Mutating a nanobody against the toxin CcdB

The target was the toxin CcdB from a Geminicoccaceae bacterium.

Target sequence: MKQFDIVRYESTFGLVIESDLIPKERWVLVAPLIRNLPRAGALNPVIPVAGIDHVLHIRSMASVRRDALEDTGENVIDSRDAVIRAVDFLICGI

Starting nanobody, numbered sequentially along the chain: EVQLVESGGGLVQAGGSLRLSCVASGIDNFLIRMAWYRQPPGNERDWVATINVFNKTYADSVKGRFTVSRDNAKNTLYLQMNSLEPEDTATYYCWDENNNIWGQGTLVTVSS

This is the structural model for those sequences.
């Protein structure tokens, strides 16, 4: 599991948020990717998952056990700037 | 507006199973944080289970017997109830915590 990998928890996609420089542990920081979530914007950017738009709900990020996640094999490095801005917005209010 | 509709309630014998559904509809029809509550006859609403995106929690009285789940494609929340007991008799409600919206409820009656 690498930063910006798309993972799946049951029927919900998630995005790996933590940097690859962080030592791997049993837990990984993941934010949900949700279809049909209203009010997309800088705090909640739109991220395509297999060509279907999802909204990243950064405030709902959580530490999730790695063995509870399925790797989808998709990575959205092209969305890096949008994801980092959402984290900055949540934490720093910019 | 968001609307929640529960279904799947009914009469079941003790030891039996039911699956409740909660369908979300309206302009903003997917919900991140959802819960099931129940109101036994003559009592107040009691918390049953909560589903967050990556986490599920249960009241001690239902742990191991009830399972909450979600189907994002159908905007539907489920409550699978196994090993039902007469004390599980109640009206079951789904609740959207983010919007503070309740469904109308579905009655479950467990006969001994």
């Amino acid at each position: 599991m690498k930063q910006f990998d798309i993972v799946r928890y049951e029927s919900t996609f998630g995005l790996v948020i933590e940097s690859d420089l962080i030592p791997k542990e049993r837990w990984v920081l993941v934010a949900p990717l949700i279809r049909n979530l209203p009010r997309a914007g800088a705090l909640n950017p739109v991220i395509p998952v297999a060509g279907i738009d999802h909204v990243l709900h950064i405030r709902s990020m959580a530490s999730v056990r790695r063995d509870a996640l399925e790797d989808t094999g998709e990575n959205v490095i092209d969305s890096r700037d949008a994801v980092i801005r959402a984290v900055d917005f949540l934490i720093c209010g910019i | 507006e968001v609307q929640l509709v529960e279904s799947g309630g009914g009469l079941v014998q003790a030891g039996g199973s039911l699956r409740l559904s909660c369908v979300a509809s309206g302009i903003d029809n997917f919900l991140i944080r959802m819960a099931w509550y129940r109101q036994p006859p003559g009592n107040e609403r009691d918390w049953v289970a909560t589903i967050n995106v990556f986490n599920k929690t249960y009241a001690d009285s239902v742990k191991g017997r009830f399972t909450v789940s979600r189907d994002n494609a159908k905007n539907t929340l489920y409550l699978q109830m196994n090993s039902l007991e007469p004390e599980d008799t109640a009206t079951y409600y789904c609740w959207d915590e983010n919007n503070n919206i309740w469904g109308q409820g579905t009655l479950v009656t467990v006969s001994s």

All structures here were modelled, and every effect on binding is a prediction drawn from them rather than a measurement.

The first design carried D28T+N29Y, both in the binder's CDR1, and the predicted verdict was neutral. D28 had only grazed target P38, and T28 grazed target N36 instead. N29 had brushed the same N36, while Y29 found no steady partner. A hydrogen bond between binder framework residue R70 and target S11, made through the backbone, also disappeared. Both mutated residues had been marginal to the interface, which may explain the indifference. The starting sequence remained the best design so far.

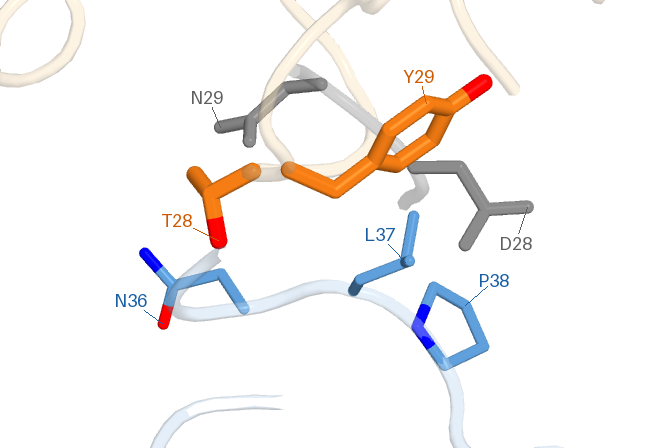
D28T+N29Y near target N36, L37 and P38, with the old binder laid onto the new pose, old side chains in gray, new ones in orange and target residues in blue. Only one of the repeated predictions is pictured each time, with dashes for its possible hydrogen bonds; the text follows the consensus of the predictions, so the two can differ.

If I32Y+F54I was introduced, the binder was predicted to bind far worse. I32, in CDR1, had packed against target I34 and H57. F54, in CDR2, had rested on target Y9, V30, A31, P32 and V64, a largely hydrophobic patch of strand residues. The variant could not be placed reliably, so its own contacts were unknown. Isoleucine is nonpolar but lacks a broad, flat ring and might cover that patch poorly, although the tyrosine could also have contributed.

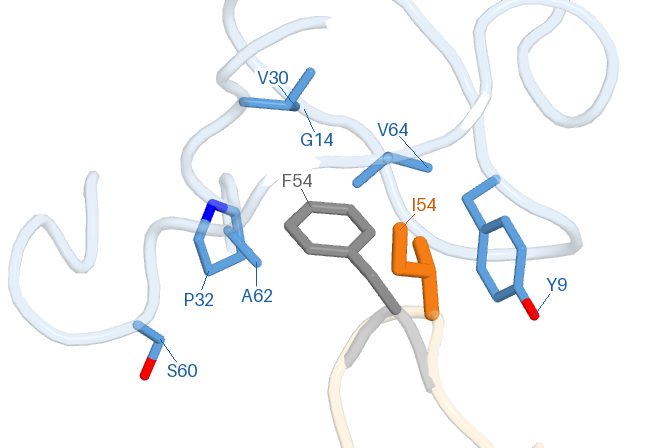
F54I among target Y9, V30, P32, A62 and V64, with the variant laid onto the earlier design's pose.

The predicted affinity with F54M+K56T fell far below that of the best design so far. Both mutations lay in CDR2, and the model settled on no dependable binding mode. Methionine kept position 54 hydrophobic but replaced a rigid ring with a flexible chain. Threonine removed the positive charge with which binder K56 had formed a salt bridge to target E10. Either change could have mattered.

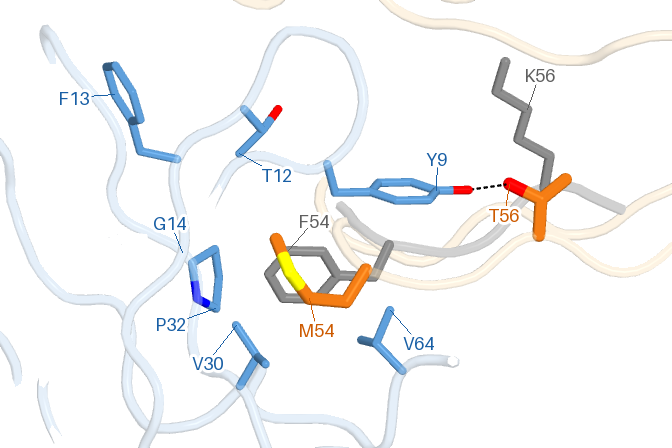
F54M+K56T beside target Y9, T12, V30, P32 and V64.

F30Y+F54R came next, and the computed verdict was a large loss. F30, in CDR1, had made only glancing contact with target R35, so its added hydroxyl had little to disrupt. Arginine at 54, however, put a charge where the ring had met nonpolar target residues such as V30 and V64. Burying an unpaired charge is costly, making this the likelier cause, though no trustworthy structure emerged to confirm it.

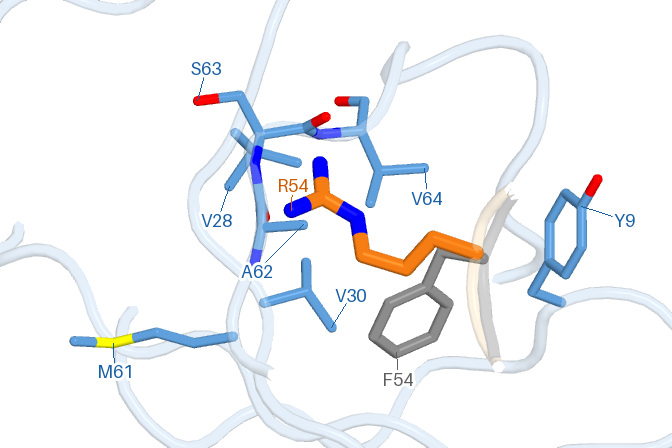
F54R near target Y9, V30, A62 and V64, with the variant laid onto the earlier design's pose.

With F54S+N55S in place, the binder was expected to hold the target far more weakly. N55, in CDR2, had just skimmed target Y9, whereas its neighbor F54 had packed against the whole hydrophobic patch. Serine is small and polar and could replace little of that packing. The position of the variant on the target was uncertain.

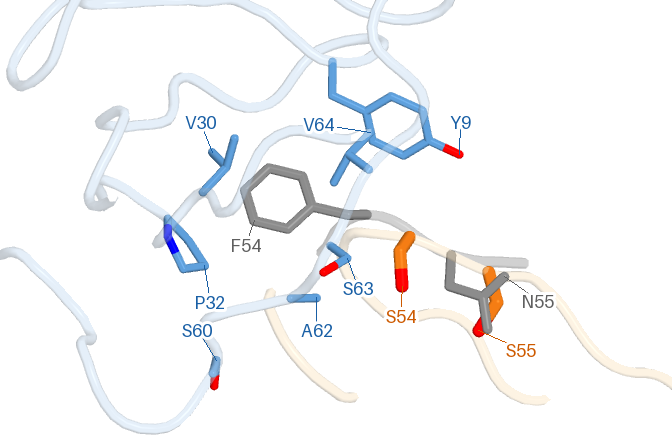
F54S+N55S with target Y9, V30, P32, A62 and V64.

The affinity modelled for I32T+F54M trailed that of the best design so far, again without a reliable complex. Threonine offered less nonpolar surface than isoleucine to target I34 and H57. Methionine at 54 had now accompanied a predicted loss with different partner mutations, this time with K56 intact. That suggested that hydrophobicity alone did not substitute for the ring.

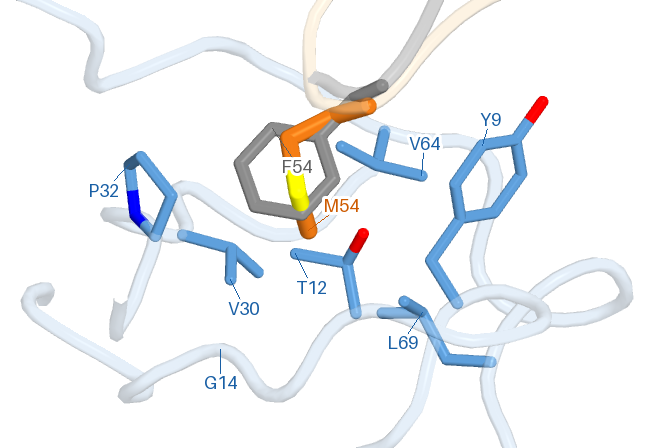
F54M near target Y9, T12, V30, P32 and V64.

For I32L+F54A, the predicted verdict was a heavy loss. Leucine is an isomer of isoleucine, so the change facing target I34 and H57 was mild. Alanine cut position 54 back to a methyl group and would be expected to leave the hydrophobic patch mostly bare. That seemed the stronger explanation, but the modelling gave no clear arrangement to inspect.

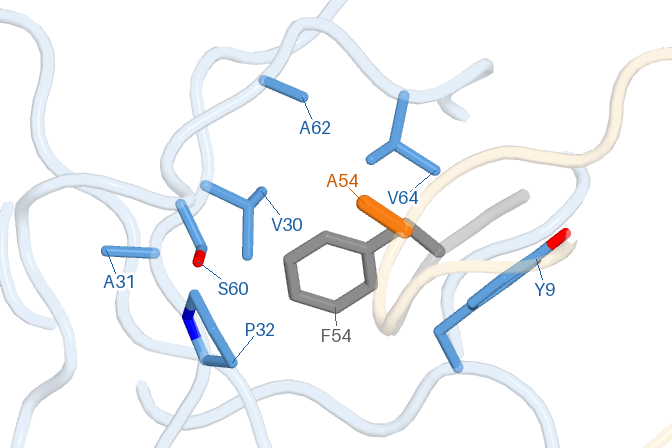
F54A facing target Y9, V30, A31, P32 and V64.

If D28G+K56G was made, predicted binding became worse. D28 had contributed only its faint contact with target P38, and K56 its salt bridge with target E10. Glycine removed both side chains and would allow more backbone motion in CDR1 and CDR2. With no credible placement of the variant, the effects of lost contacts and looser loops could not be separated.

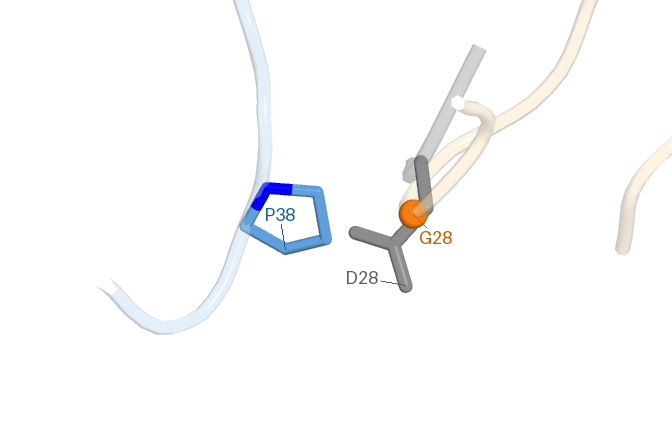
D28G next to target P38.

The computed affinity of V53L+N55L was lower than that of the best design so far. Binder V53 had packed on target T12 and P32, and N55 had lightly met target Y9. The leucines added nonpolar bulk on both sides of F54 and may have crowded it or altered the shape of CDR2. The binding geometry was unresolved, so this remained a conjecture.

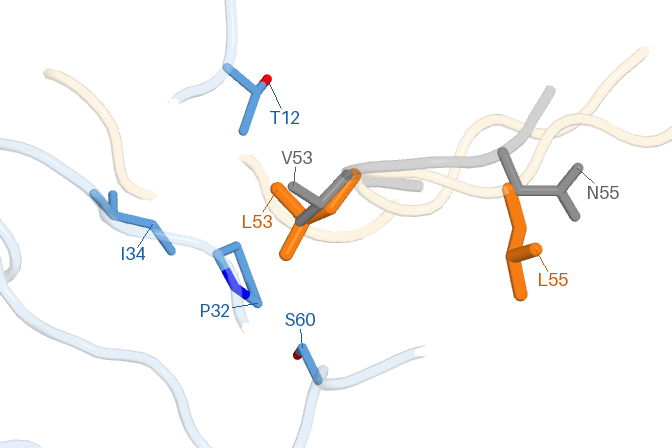
V53L+N55L with target T12, P32, I34 and S60.

F54P+N55S was evaluated, and the verdict was a large predicted loss. Proline could not reach across the target patch from Y9 to V64 as phenylalanine had, and it also restricts the backbone. Serine again replaced a residue that had scarcely met target Y9. The model offered no convincing complex, and the starting sequence was still the best design so far.

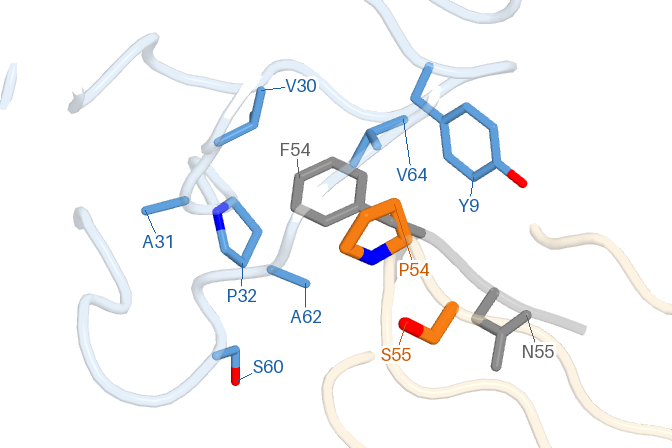
F54P+N55S near target Y9, V30, A31, P32 and V64.

Given N29Y+I32F, the binder was predicted to bind the target better. F32 packed on target I34 and H57, as I32 had, and its wider aromatic face may have fitted the aliphatic side chain and histidine ring more closely. Y29 gave up the faint contact of N29 with target N36 and made no lasting one of its own. N29Y had earlier been part of a neutral pair, which pointed toward F32 without isolating it. Both mutations were carried forward in the new best design so far.

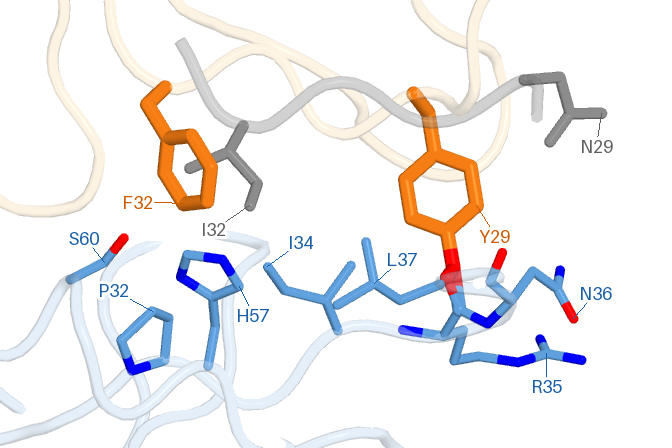
N29Y+I32F beside target I34, N36, H57 and S60.

The affinity predicted for F54V+N55Q fell well short of the best design so far, a large drop with no dependable structure behind it. Glutamine merely lengthened a polar side chain that had hardly engaged target Y9. Valine was nonpolar but probably too short to span target Y9, V30, A31, P32 and V64 in place of F54.

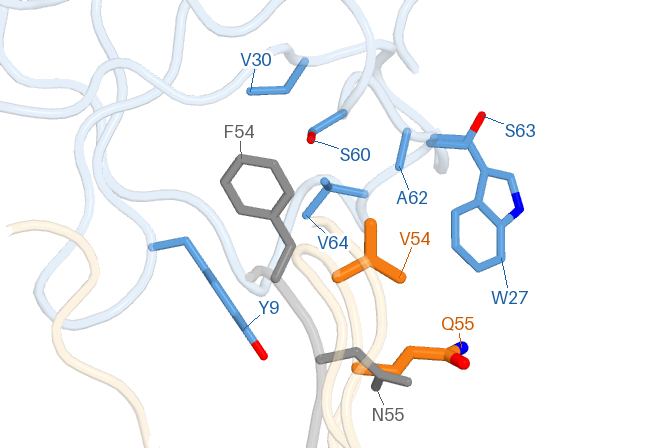
F54V+N55Q with target Y9, V30, A62 and V64.

F32Y+F54M received a computed verdict of a large loss. Tyrosine added a hydroxyl to the ring that had packed on target I34 and H57, and methionine once more replaced the ring on the hydrophobic patch. The variant's orientation was uncertain. Tyrosine at 32 had only been tried alongside a mutation of F54, so its own effect was unknown.

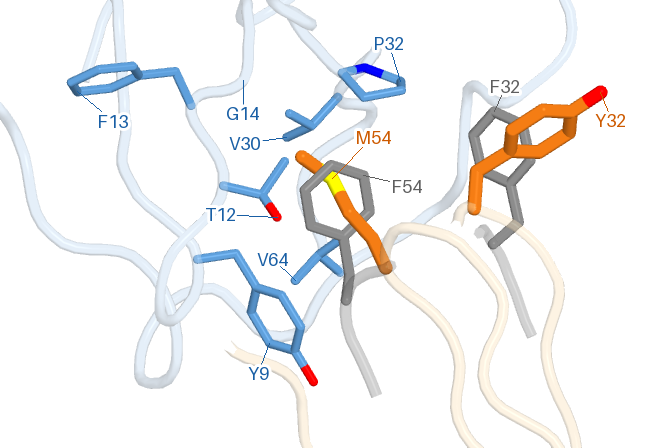
F32Y+F54M near target Y9, T12, V30, P32 and V64.

If F30E+K56R was added, the binder was expected to bind about equally well. In the best design so far, F30 packed on target I34. E30 retained that contact and formed a hydrogen bond to the backbone of target R35, while R56 preserved the salt bridge with target E10. The binder shifted, bringing its V53 against target T12, F54 against target A62 and N98 against target L37. Position 30 thus appeared to accept a polar group, but the added contacts brought no predicted gain, and neither mutation was kept.

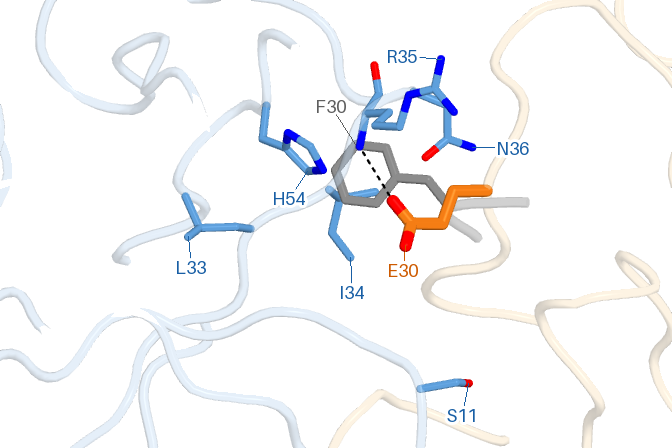
F30E near target L33, I34, R35 and N36, with the old binder laid onto the new pose.

The modelled affinity of D28K+F32S roughly equalled that of the best design so far. D28 had brushed target N36 and P38, and K28 brushed only P38. S32 lost the packing of F32 on target I34 and H57 and just reached target S60. Meanwhile binder F30 gained packing on target P32, and framework A73 gained a hydrogen bond to target N36 through the backbone. These may have compensated, so a large residue at 32 did not seem essential. The mutations were not retained.

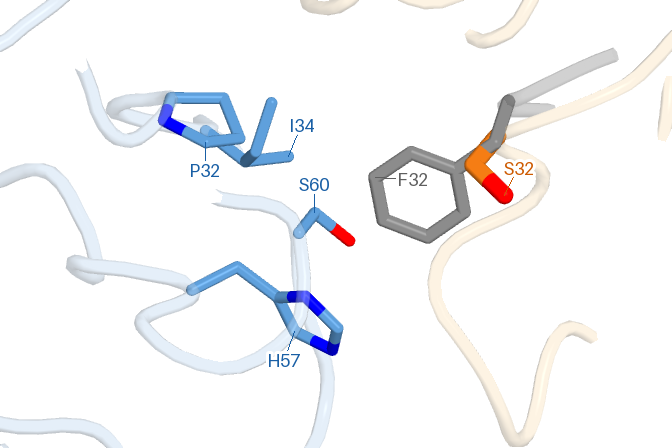
F32S with target P32, I34, H57 and S60.

F30Q+N98Y was assessed, and the predicted verdict was a large gain. Where F30 had simply packed on target I34, Q30 packed on target I34 and R35 and hydrogen bonded to target T12. It also bonded to the backbone of that R35, with the two main chains pairing as well. Glutamine's neutral amide can both donate and accept hydrogen bonds, which plausibly suited this stretch of strand.

In CDR3, N98 had lacked a stable contact. Y98 lay against the target loop of L37, P38 and R39, hydrogen bonding to the backbone of P38 and through its own backbone to R39. Elsewhere, binder D28 gained a backbone hydrogen bond to target N36, Y29 packed on target P38 and V53 packed on target T12, while the salt bridge from K56 to target E10 was lost. Neither mutation could be credited alone, and both entered the new best design so far.

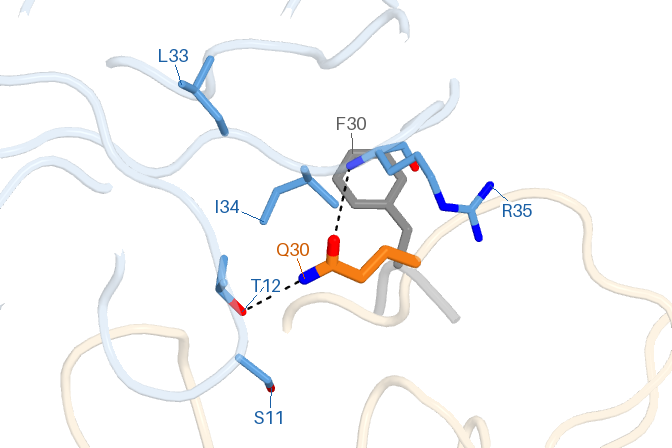
F30Q beside target T12, I34 and R35, with the old binder laid onto the new pose.

If R33G+Y98S was then made, the binder was predicted to bind far worse. R33, in CDR1, had been only loosely in contact with target S60. Serine at 98 removed the ring that had covered target L37, P38 and R39, a plausible cause of the loss, although glycine might also have loosened CDR1. No reliable complex was obtained, and both mutations were discarded.

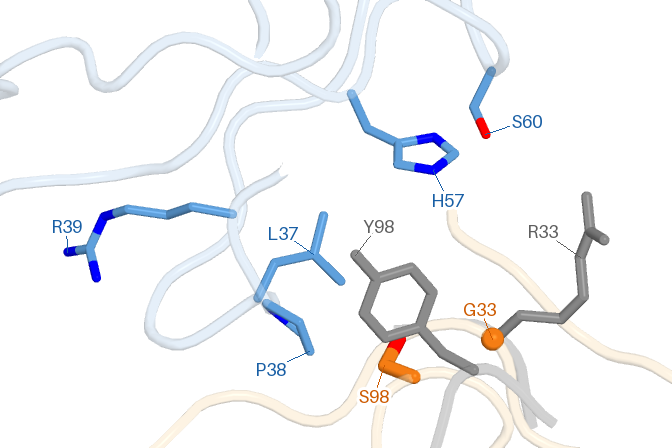
R33G+Y98S near target L37, P38, R39, H57 and S60.

The best design overall carried N29Y+F30Q+I32F+N98Y. It was predicted to bind far better than the starting nanobody, and its interface was modelled with confidence.

Final sequence: EVQLVESGGGLVQAGGSLRLSCVASGIDYQLFRMAWYRQPPGNERDWVATINVFNKTYADSVKGRFTVSRDNAKNTLYLQMNSLEPEDTATYYCWDEYNNIWGQGTLVTVSS

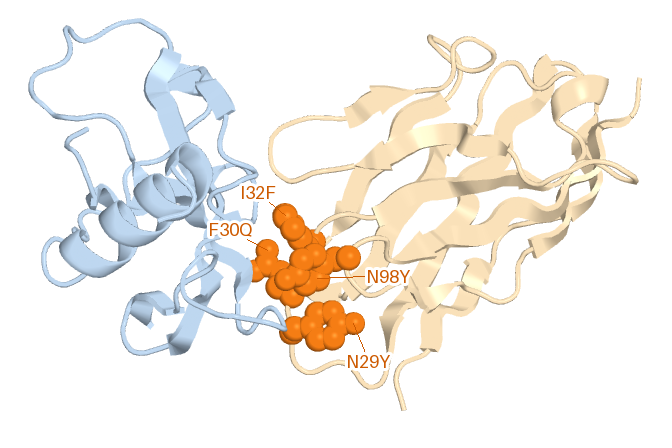
The whole final complex, with the target in pale blue, the binder in pale orange and the side chains that differ from the start as orange spheres.

The predictions favored keeping phenylalanine at binder position 54, on the strand surface of target Y9, V30, A31, P32, A62 and V64. Every design that replaced it fared worse, whether the substitute was aliphatic, small, polar or charged, though each carried a second mutation. Beside it, they favored the compact V53 against target T12 and P32, with framework N72 hydrogen bonding to target S11 and T12.

The largest predicted gain came from pairing glutamine at 30, which bonded to target T12 and the R35 backbone, with tyrosine at 98, which offered both a ring and hydrogen bonds to the target's L37 to R39 loop. Binder D28, Y29 and N99 added contacts along target R35 to R39. Phenylalanine at 32 suited target I34, L37 and H57, although serine was tolerated in one pairing, and the salt bridge from position 56 appeared dispensable. Besides replacing F54, the changes the predictions disfavored were leucines on both sides of it, glycines at 28 and 56 together, and shrinking Y98 along with R33.